# Mutating a minibinder against an Acidithiobacillus DsrE family protein

The target is a DsrE family protein from Acidithiobacillus.

Target sequence: MHWTILIKSHPDAHGNPVLQGLRVAAAACADGVEISLFLAEEAALLALHTEALSERQRVHHDLMAEIQELGVAIHVIGFEWLQEAKGQTLRPGIQIASMKTLVRQMKLSDQVITL

Starting minibinder: NELVIDLRKYAGESDHDVNAKVARAMKDHLKRYGPFTPVVISDDKELAAEVKYEVEFFAREMQASQ

Here is the predicted structure of the unmutated complex.
């Protein structure tokens, strides 16, 4: 069983939707679901190899590292644009993707979750 | 002011390479001419719409961070 989890919300958005998505990924992975996680739009900022801008973002980064250790593939869409805008590199293990990659993975998945 | 993005000249290149080249061109155009309207030309209408969306979104992000 495969799920695609797409996180688009800003890391500091009200209600902490990034955290909810990461927790779903961790819980589903622990229950034997294969997870492909995509960071896009404002959430793509979490893929950058920078210090956390807040305690909330530090928690996001720590949980991302934990789910990567569990075998969850984390992808970023729009890194080429962020690289031009911010001059930063990717965090280890994150894969560059495109909208085509996302669509292909969604077609292969049993569930698609967007936050 | 318009930025014309003719994807036909990138035929055969990977999505990553195309996106990187377009992102560079967009950054250069923003620095020289400021805000712009993207015009994307492609034989693949779905690719054109995707690239236009990304350009518009990240152009706004680049300007907001300035």
């Amino acid at each position: 069983m495969h799920w695609t989890i797409l996180i688009k919300s800003h890391p500091d958005a009200h209600g902490n939707p990034v955290l909810q998505g990461l927790r779903v990924a961790a819980a589903a992975c622990a229950d034997g679901v294969e997870i492909s996680l995509f960071l896009a739009e404002e959430a793509a900022l979490l893929a950058l190899h920078t210090e956390a801008l807040s305690e909330r973002q530090r928690v996001h980064h720590d949980l991302m590292a934990e789910i990567q250790e569990l075998g969850v593939a984390i992808h970023v869409i729009g890194f080429e644009w962020l690289q031009e805008a911010k001059g930063q590199t990717l965090r280890p293990g994150i894969q560059i993707a495109s909208m085509k990659t996302l669509v292909r993975q969604m077609k292969l998945s049993d569930q698609v979750i967007t936050l | 002011n318009e930025l014309v993005i003719d994807l036909r000249k990138y035929a055969g290149e990977s999505d990553h390479d195309v996106n990187a080249k377009v992102a560079r061109a967009m950054k250069d155009h923003l620095k020289r001419y400021g805000p712009f309207t993207p015009v994307v030309i492609s034989d693949d209408k779905e690719l054109a719409a995707e690239v236009k969306y990304e350009v518009e979104f990240f152009a706004r992000e680049m300007q907001a961070s300035q």

All structures and binding effects here are model predictions, so experiments might show something different.

## 1. Positions 23 and 24

With isoleucine in place of Ala23 and methionine in place of Arg24, the binder ranks worse and has no reliable docked position. Both sit in its first helix, where Ala23 lies against the target's Trp81 and Glu84, and Arg24 forms a salt bridge with that glutamate. A branched isoleucine may crowd the site, and methionine cannot pair charges, so either could be responsible.

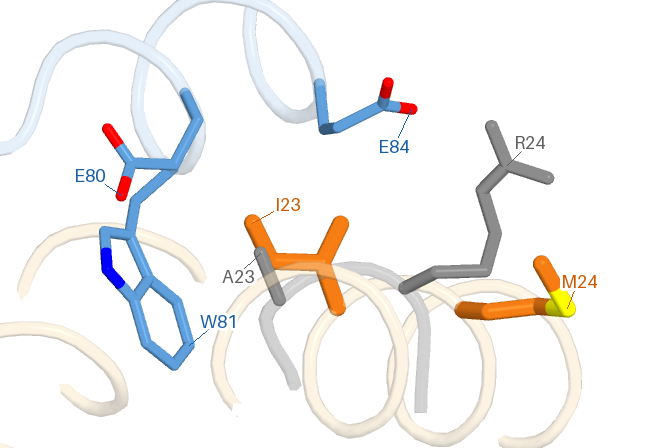
Isoleucine in place of Ala23 and methionine in place of Arg24 near the target's Glu80, Trp81 and Glu84, with old side chains gray, new ones orange and target residues blue. Only one of the repeated predictions is pictured each time, with dashes for its possible hydrogen bonds; only those that persist from model to model count as bonds in the text.

## 2. Positions 23 and 54

Back on the starting design, lysine in place of Ala23 and leucine in place of Glu54 make computed binding go down. The binding mode becomes uncertain. Lysine may be too long for the alanine's spot, while leucine cannot make the hydrogen bond that Glu54, in the binder's second helix, accepts from the target's Trp81.

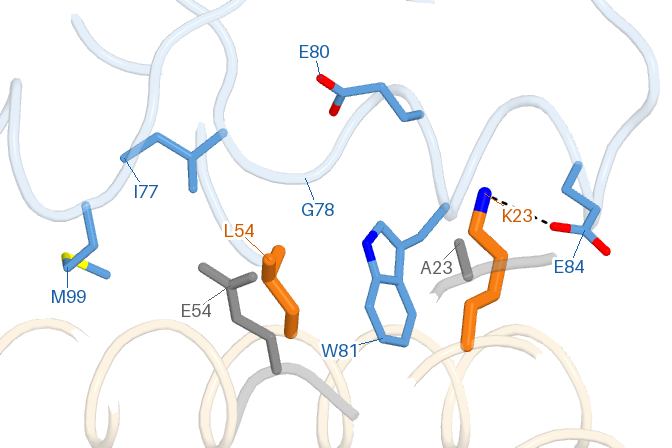
Lysine in place of Ala23 and leucine in place of Glu54, with the target's Glu80, Trp81 and Glu84.

## 3. Positions 54 and 61

Glutamine in place of Glu54, together with tyrosine in place of Glu61, is predicted to boost binding greatly. Gln54 rests against the target's Trp81, whose hydrogen bond now goes to the binder's Asn19. Glu61 sat near the like-charged Glu42 of the target, whereas Tyr61 lies along the target's Leu82, Ala85 and Lys86 and hydrogen bonds to the lysine.

The binder's Asp44 also gains a salt bridge to the target's Lys100. Less negative charge beside an acidic surface and a new aromatic contact could both help. Both mutations are carried forward.

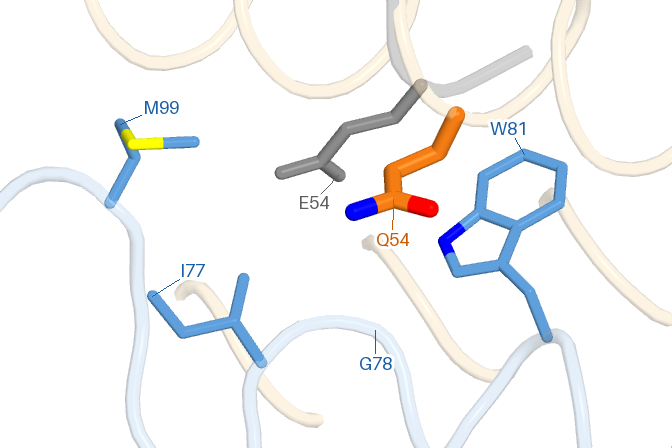
Glutamine in place of Glu54, with the target's Ile77, Gly78, Trp81 and Met99.

## 4. Position 50

The modelled interaction gets much weaker with serine in place of Glu50, and the binder cannot be placed with confidence. From the second helix, Glu50 touches the target's Ser98 and Met99 and hydrogen bonds to the Met99 backbone. Serine is polar too, but probably too short to reach.

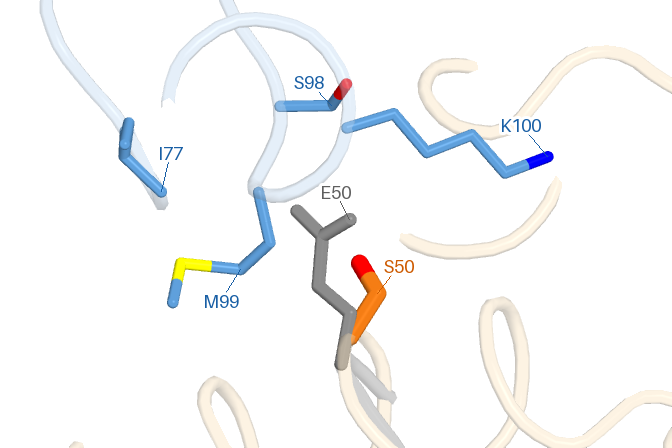
Serine in place of Glu50, with the target's Ser98, Met99 and Lys100.

## 5. Positions 15 and 61

A variant with leucine in place of Asp15 and aspartate in place of Tyr61 ranks far worse. In the first helix, Leu15 meets the target's Ser98, giving up the aspartate's salt bridge to the target's Lys100. Asp61 keeps no lasting contact where the tyrosine covered the target's Leu82, Ala85 and Lys86. The binder shifts, and Asn19 loses its hydrogen bond to the target's Trp81. New polar contacts elsewhere apparently do not compensate.

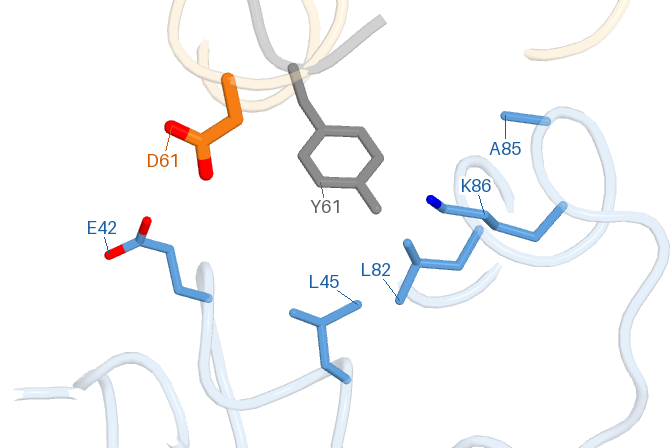
Aspartate in place of Tyr61, with the target's Glu42, Leu82, Ala85 and Lys86.

## 6. Positions 55 and 57

Computed binding goes up with leucine in place of Val55 and valine in place of Phe57, both in the second helix. Leu55 keeps the contact with the target's Trp81, perhaps fitting it more fully. Phe57 lay over the target's Glu41 and Glu42, but Val57 touches only Glu41, and the binder's Arg60 now forms salt bridges with both acids. Removing the ring may make room for that arginine, although the mutations are not tested separately. This becomes the best design so far.

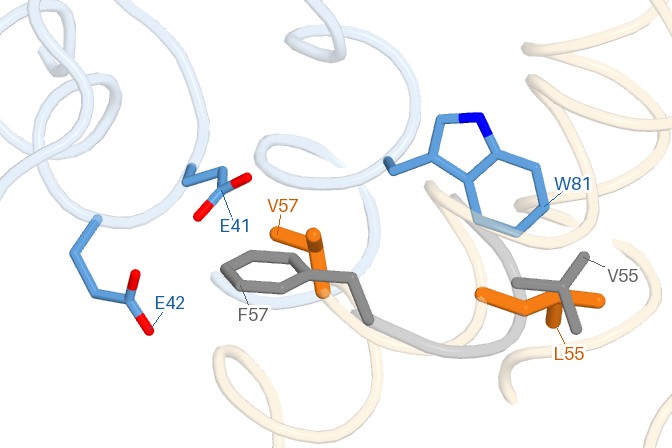
Leucine in place of Val55 and valine in place of Phe57, with the target's Glu41, Glu42 and Trp81.

## 7. Position 58

Tryptophan in place of Phe58 is predicted to diminish binding sharply. The phenylalanine, in the second helix, sits against the target's Trp81, Glu84 and Ala85. Tryptophan loses the Glu84 contact but keeps the others and adds a hydrogen bond to the Trp81 backbone. These contacts hardly explain such a drop, though the larger ring may fit poorly.

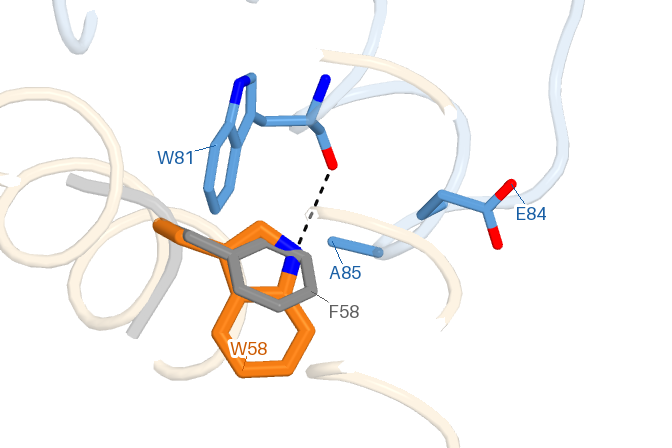
Tryptophan in place of Phe58, with the target's Trp81, Glu84 and Ala85.

## 8. Position 24

With lysine in place of Arg24, the variant ranks far worse. Arginine lies against the target's Glu84 and forms a salt bridge with it, while lysine only grazes it. The binder's Phe58 loses touch with that glutamate too. The charge is unchanged, so arginine's longer reach and flat guanidinium group seem to matter.

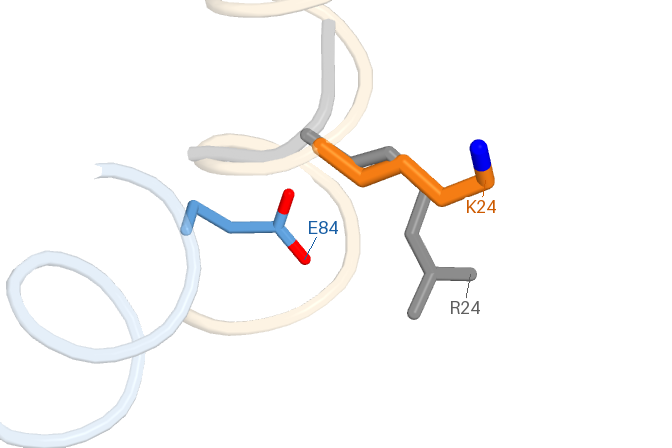
Lysine in place of Arg24, with the target's Glu84.

## 9. Positions 60 and 61

Glutamate in place of Arg60 and phenylalanine in place of Tyr61 make the modelled interaction much weaker, leaving no dependable arrangement of the complex. Arg60 paired with the target's Glu41 and Glu42, which a glutamate should repel. Phenylalanine also lacks the hydroxyl with which Tyr61 can bond to the target's Glu41 backbone. The pair does not tell us which loss costs more.

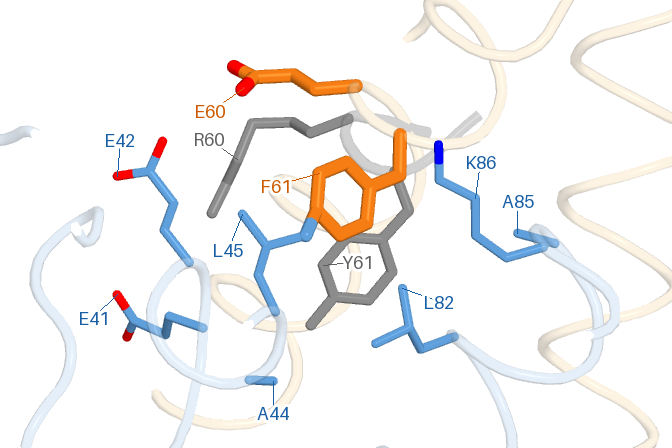
Glutamate in place of Arg60 and phenylalanine in place of Tyr61, with the target's Glu41, Glu42, Leu82, Ala85 and Lys86.

## 10. Positions 50 and 60

Combining histidine in place of Glu50 with phenylalanine in place of Arg60 sends computed binding far down. No trustworthy binding mode emerges. Histidine may not reproduce the glutamate's hydrogen bond to the target's Met99 backbone, and phenylalanine offers no charge to the target's Glu41 and Glu42.

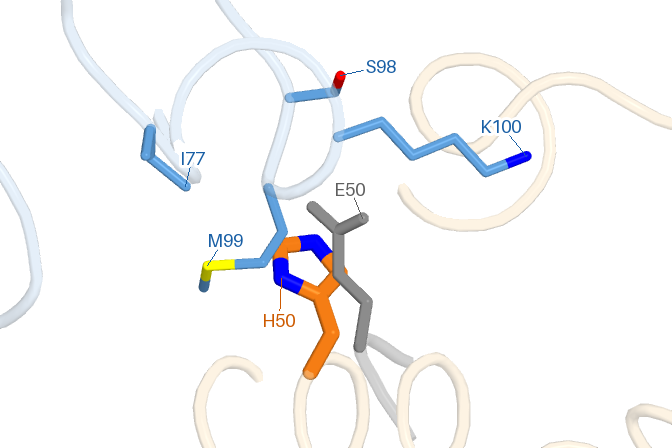
Histidine in place of Glu50, with the target's Ser98, Met99 and Lys100.

## 11. Position 20

The binder ranks much worse with methionine in place of Ala20. Both side chains touch the target's Glu80 from the first helix, so the contacts give no explanation. A long, nonpolar side chain may simply be unwelcome this close to an acid.

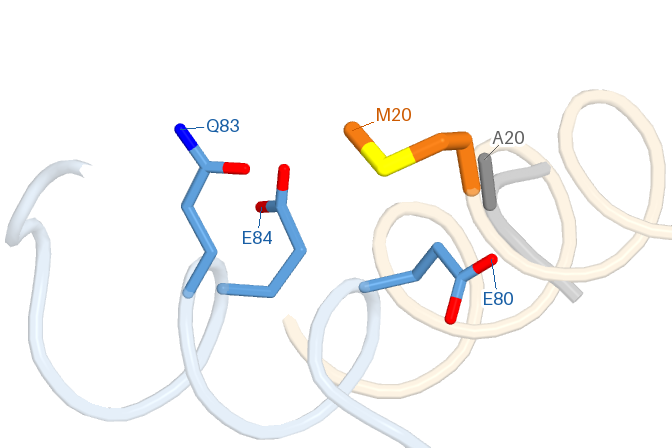
Methionine in place of Ala20, with the target's Glu80, Gln83 and Glu84.

## 12. Position 50

Isoleucine in place of Glu50 is predicted to diminish binding greatly, and the binder's placement becomes doubtful. Isoleucine might suit the side chain of the target's Met99, but it cannot hydrogen bond to that residue's backbone. Taken with the serine and histidine variants, this suggests the site needs a hydrogen bond acceptor with glutamate's reach and shape.

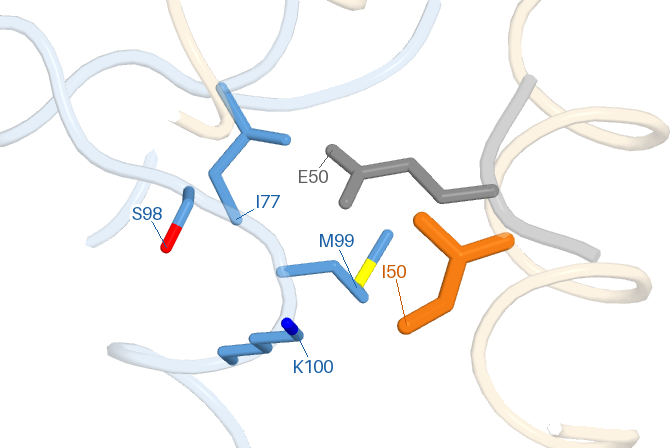
Isoleucine in place of Glu50, with the target's Ile77, Ser98, Met99 and Lys100.

## 13. Positions 23 and 53

With methionine in place of Ala23 and asparagine in place of Tyr53, the modelled interaction gets far weaker. Met23 touches the target's Glu80 and Trp81, where alanine touched Trp81 and Glu84. Tyr53, in the second helix, hydrogen bonded to the target's Glu41 and leaned on its Met99, but the shorter asparagine only skims Glu41 and the target's Lys8. The binder moves, and His16 lets go of the target's Glu80. Crowding at one position and a gap at the other could both contribute.

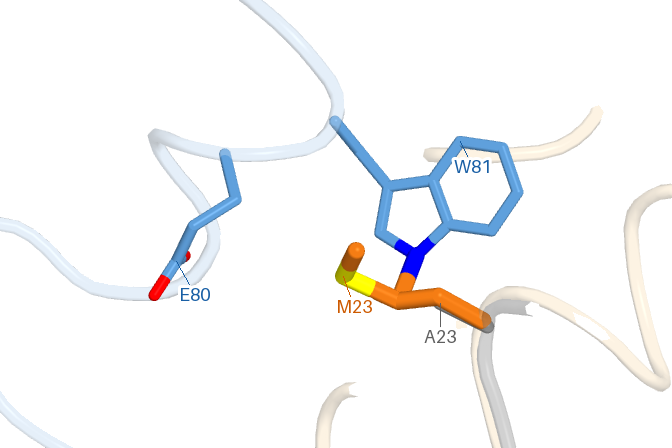
Methionine in place of Ala23, with the target's Glu80 and Trp81 and the old binder laid onto the new pose.

## 14. Position 51

Computed binding goes down steeply with alanine in place of Val51, and no convincing docked position remains. Val51, in the second helix, is among the side chains surrounding the target's Trp81. Trimming it probably leaves a gap beside the ring and may also loosen the binder's own packing.

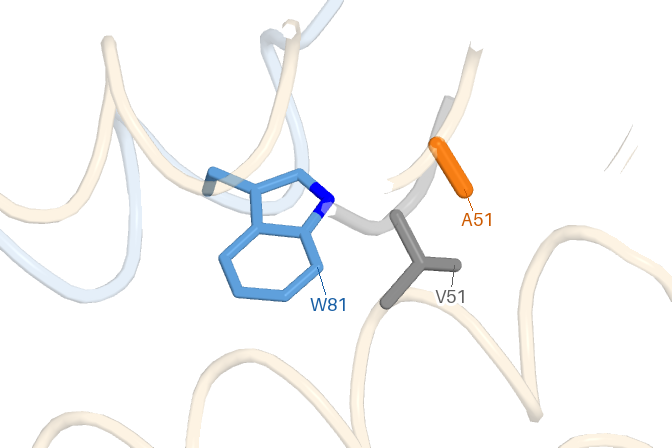
Alanine in place of Val51, with the target's Trp81 and the variant laid onto the earlier design's pose.

## 15. Position 54

Glutamate in place of Gln54 restores the starting residue, and the variant ranks far worse, with an uncertain binding mode. Gln54 rests against the target's Trp81, and glutamate is nearly the same shape, so the likely problem is a charge in a sheltered spot. This shows that glutamine matters in the best design so far, though it leaves open how much Tyr61 added in the third variant.

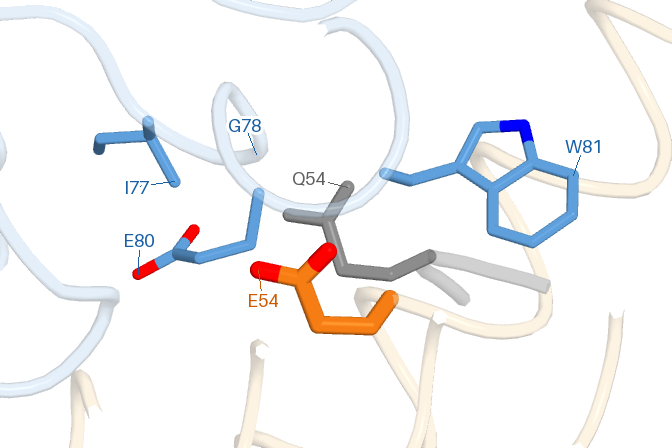
Glutamate in place of Gln54, with the target's Ile77, Gly78, Glu80 and Trp81.

## 16. Positions 22 and 57

Alanine in place of Val22 and isoleucine in place of Val57 leave computed binding about the same. Ala22, in the first helix, still touches the target's Trp81, and Ile57 still touches its Glu41. Both positions seem to tolerate modest size changes, unless the effects cancel. Neither mutation is kept.

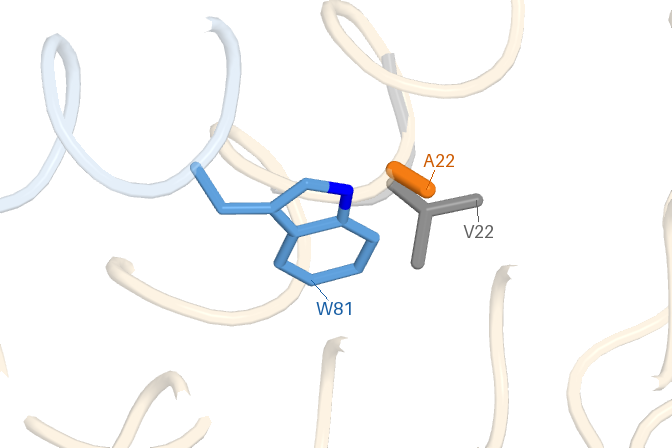
Alanine in place of Val22, with the target's Trp81.

## 17. Positions 15 and 60

Together, isoleucine in place of Asp15 and glutamine in place of Arg60 are predicted to diminish binding severely. Asp15 paired with the target's Lys100, but Ile15 only brushes the target's Glu80 and Ser98. Gln60 scarcely reaches the target's Glu42, so the arginine's salt bridges are gone. The binder's Asp44 loses Lys100 as well. Phe58 touches more of the target, but this seems a poor trade for the charge pairs.

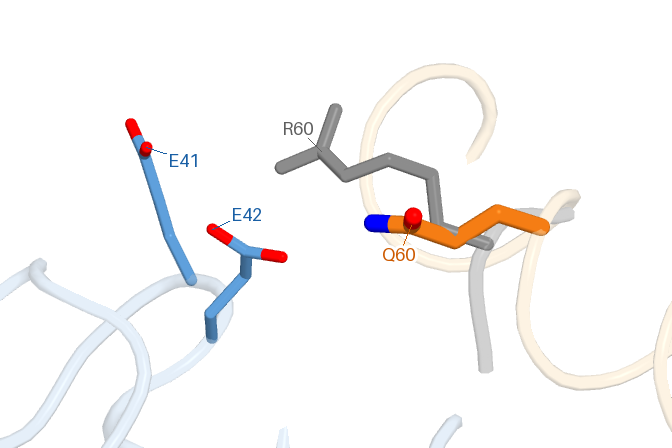
Glutamine in place of Arg60, with the target's Glu41 and Glu42.

## 18. Position 19

The modelled interaction gets stronger with glutamine in place of Asn19. From the first helix, both amides lie against the target's Glu80 and Trp81 and hydrogen bond to the tryptophan. The contacts do not account for the gain, though the extra methylene may allow better geometry. Gln19 is carried forward.

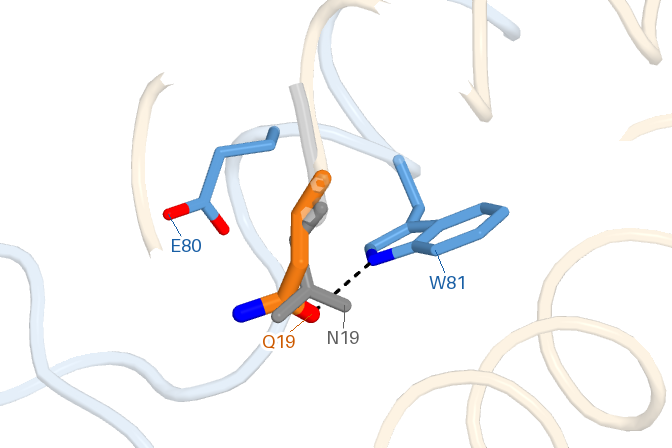
Glutamine in place of Asn19, with the target's Glu80 and Trp81.

## 19. Positions 54 and 58

Methionine in place of Gln54 and glycine in place of Phe58 rank far worse, with no reliable placement of the binder. Both original residues touch the target's Trp81. Methionine gives up the polar amide, while glycine removes the ring that also covered the target's Glu84 and Ala85 and may destabilize the helix. Their separate effects are unknown.

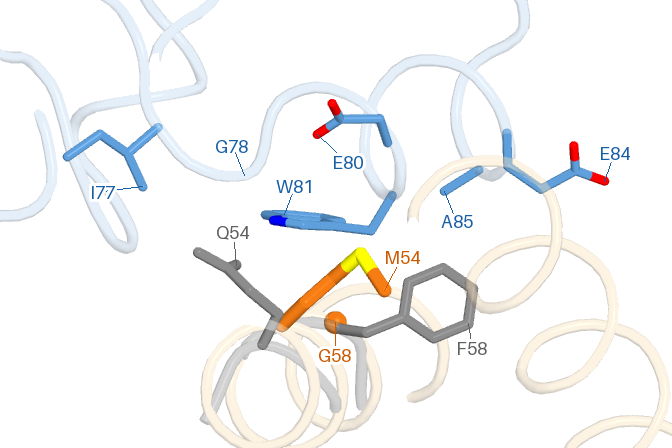
Methionine in place of Gln54 and glycine in place of Phe58, with the target's Trp81, Glu84 and Ala85.

## The final design

The best design overall is variant 18, which carries Gln19, Gln54, Leu55, Val57 and Tyr61. It ranks far better than the start, and its interface is predicted with confidence.

Final sequence: NELVIDLRKYAGESDHDVQAKVARAMKDHLKRYGPFTPVVISDDKELAAEVKYQLEVFARYMQASQ

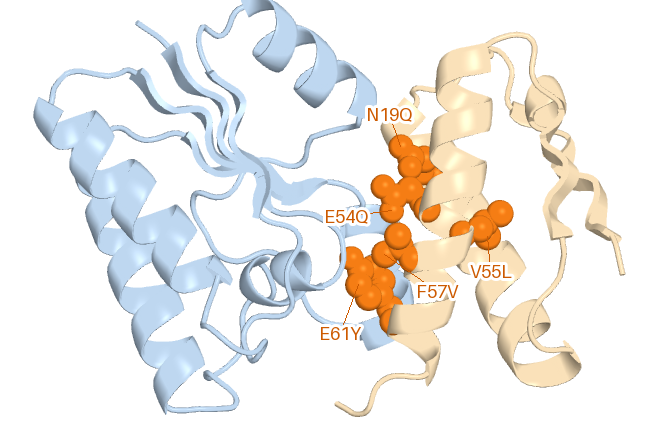
The whole final complex, with the target pale blue, the binder pale orange and the side chains that differ from the start as orange spheres.

## What this target wants from a binder

The predictions favor surrounding the target's Trp81 from both helices. On the binder, that means a glutamine at 19 to hydrogen bond to it, a neutral glutamine at 54, and hydrophobic side chains such as Val51, Leu55 and Phe58. Alanine is the safest choice at binder positions 20 and 23, although larger residues at 23 are tried only alongside other mutations.

Around that center, the predictions favor well-placed polar partners: Arg24 and Lys27 facing the target's Glu84, Arg60 for its Glu41 and Glu42, Asp15 and Asp44 for its Lys100, and Glu50 for its Met99 backbone. The binder's Tyr53 and Tyr61 combine ring contacts with hydrogen bonds to the target's Glu41, and a compact aliphatic residue at 57 appears to leave Arg60 room.

The predictions argue against acids at binder positions 54, 60 and 61, against replacing Glu50, and against trading charge pairs for hydrophobic side chains. Even conservative mutations need care, since lysine at 24, alanine at 51 and tryptophan at 58 each sharply reduce computed binding on their own.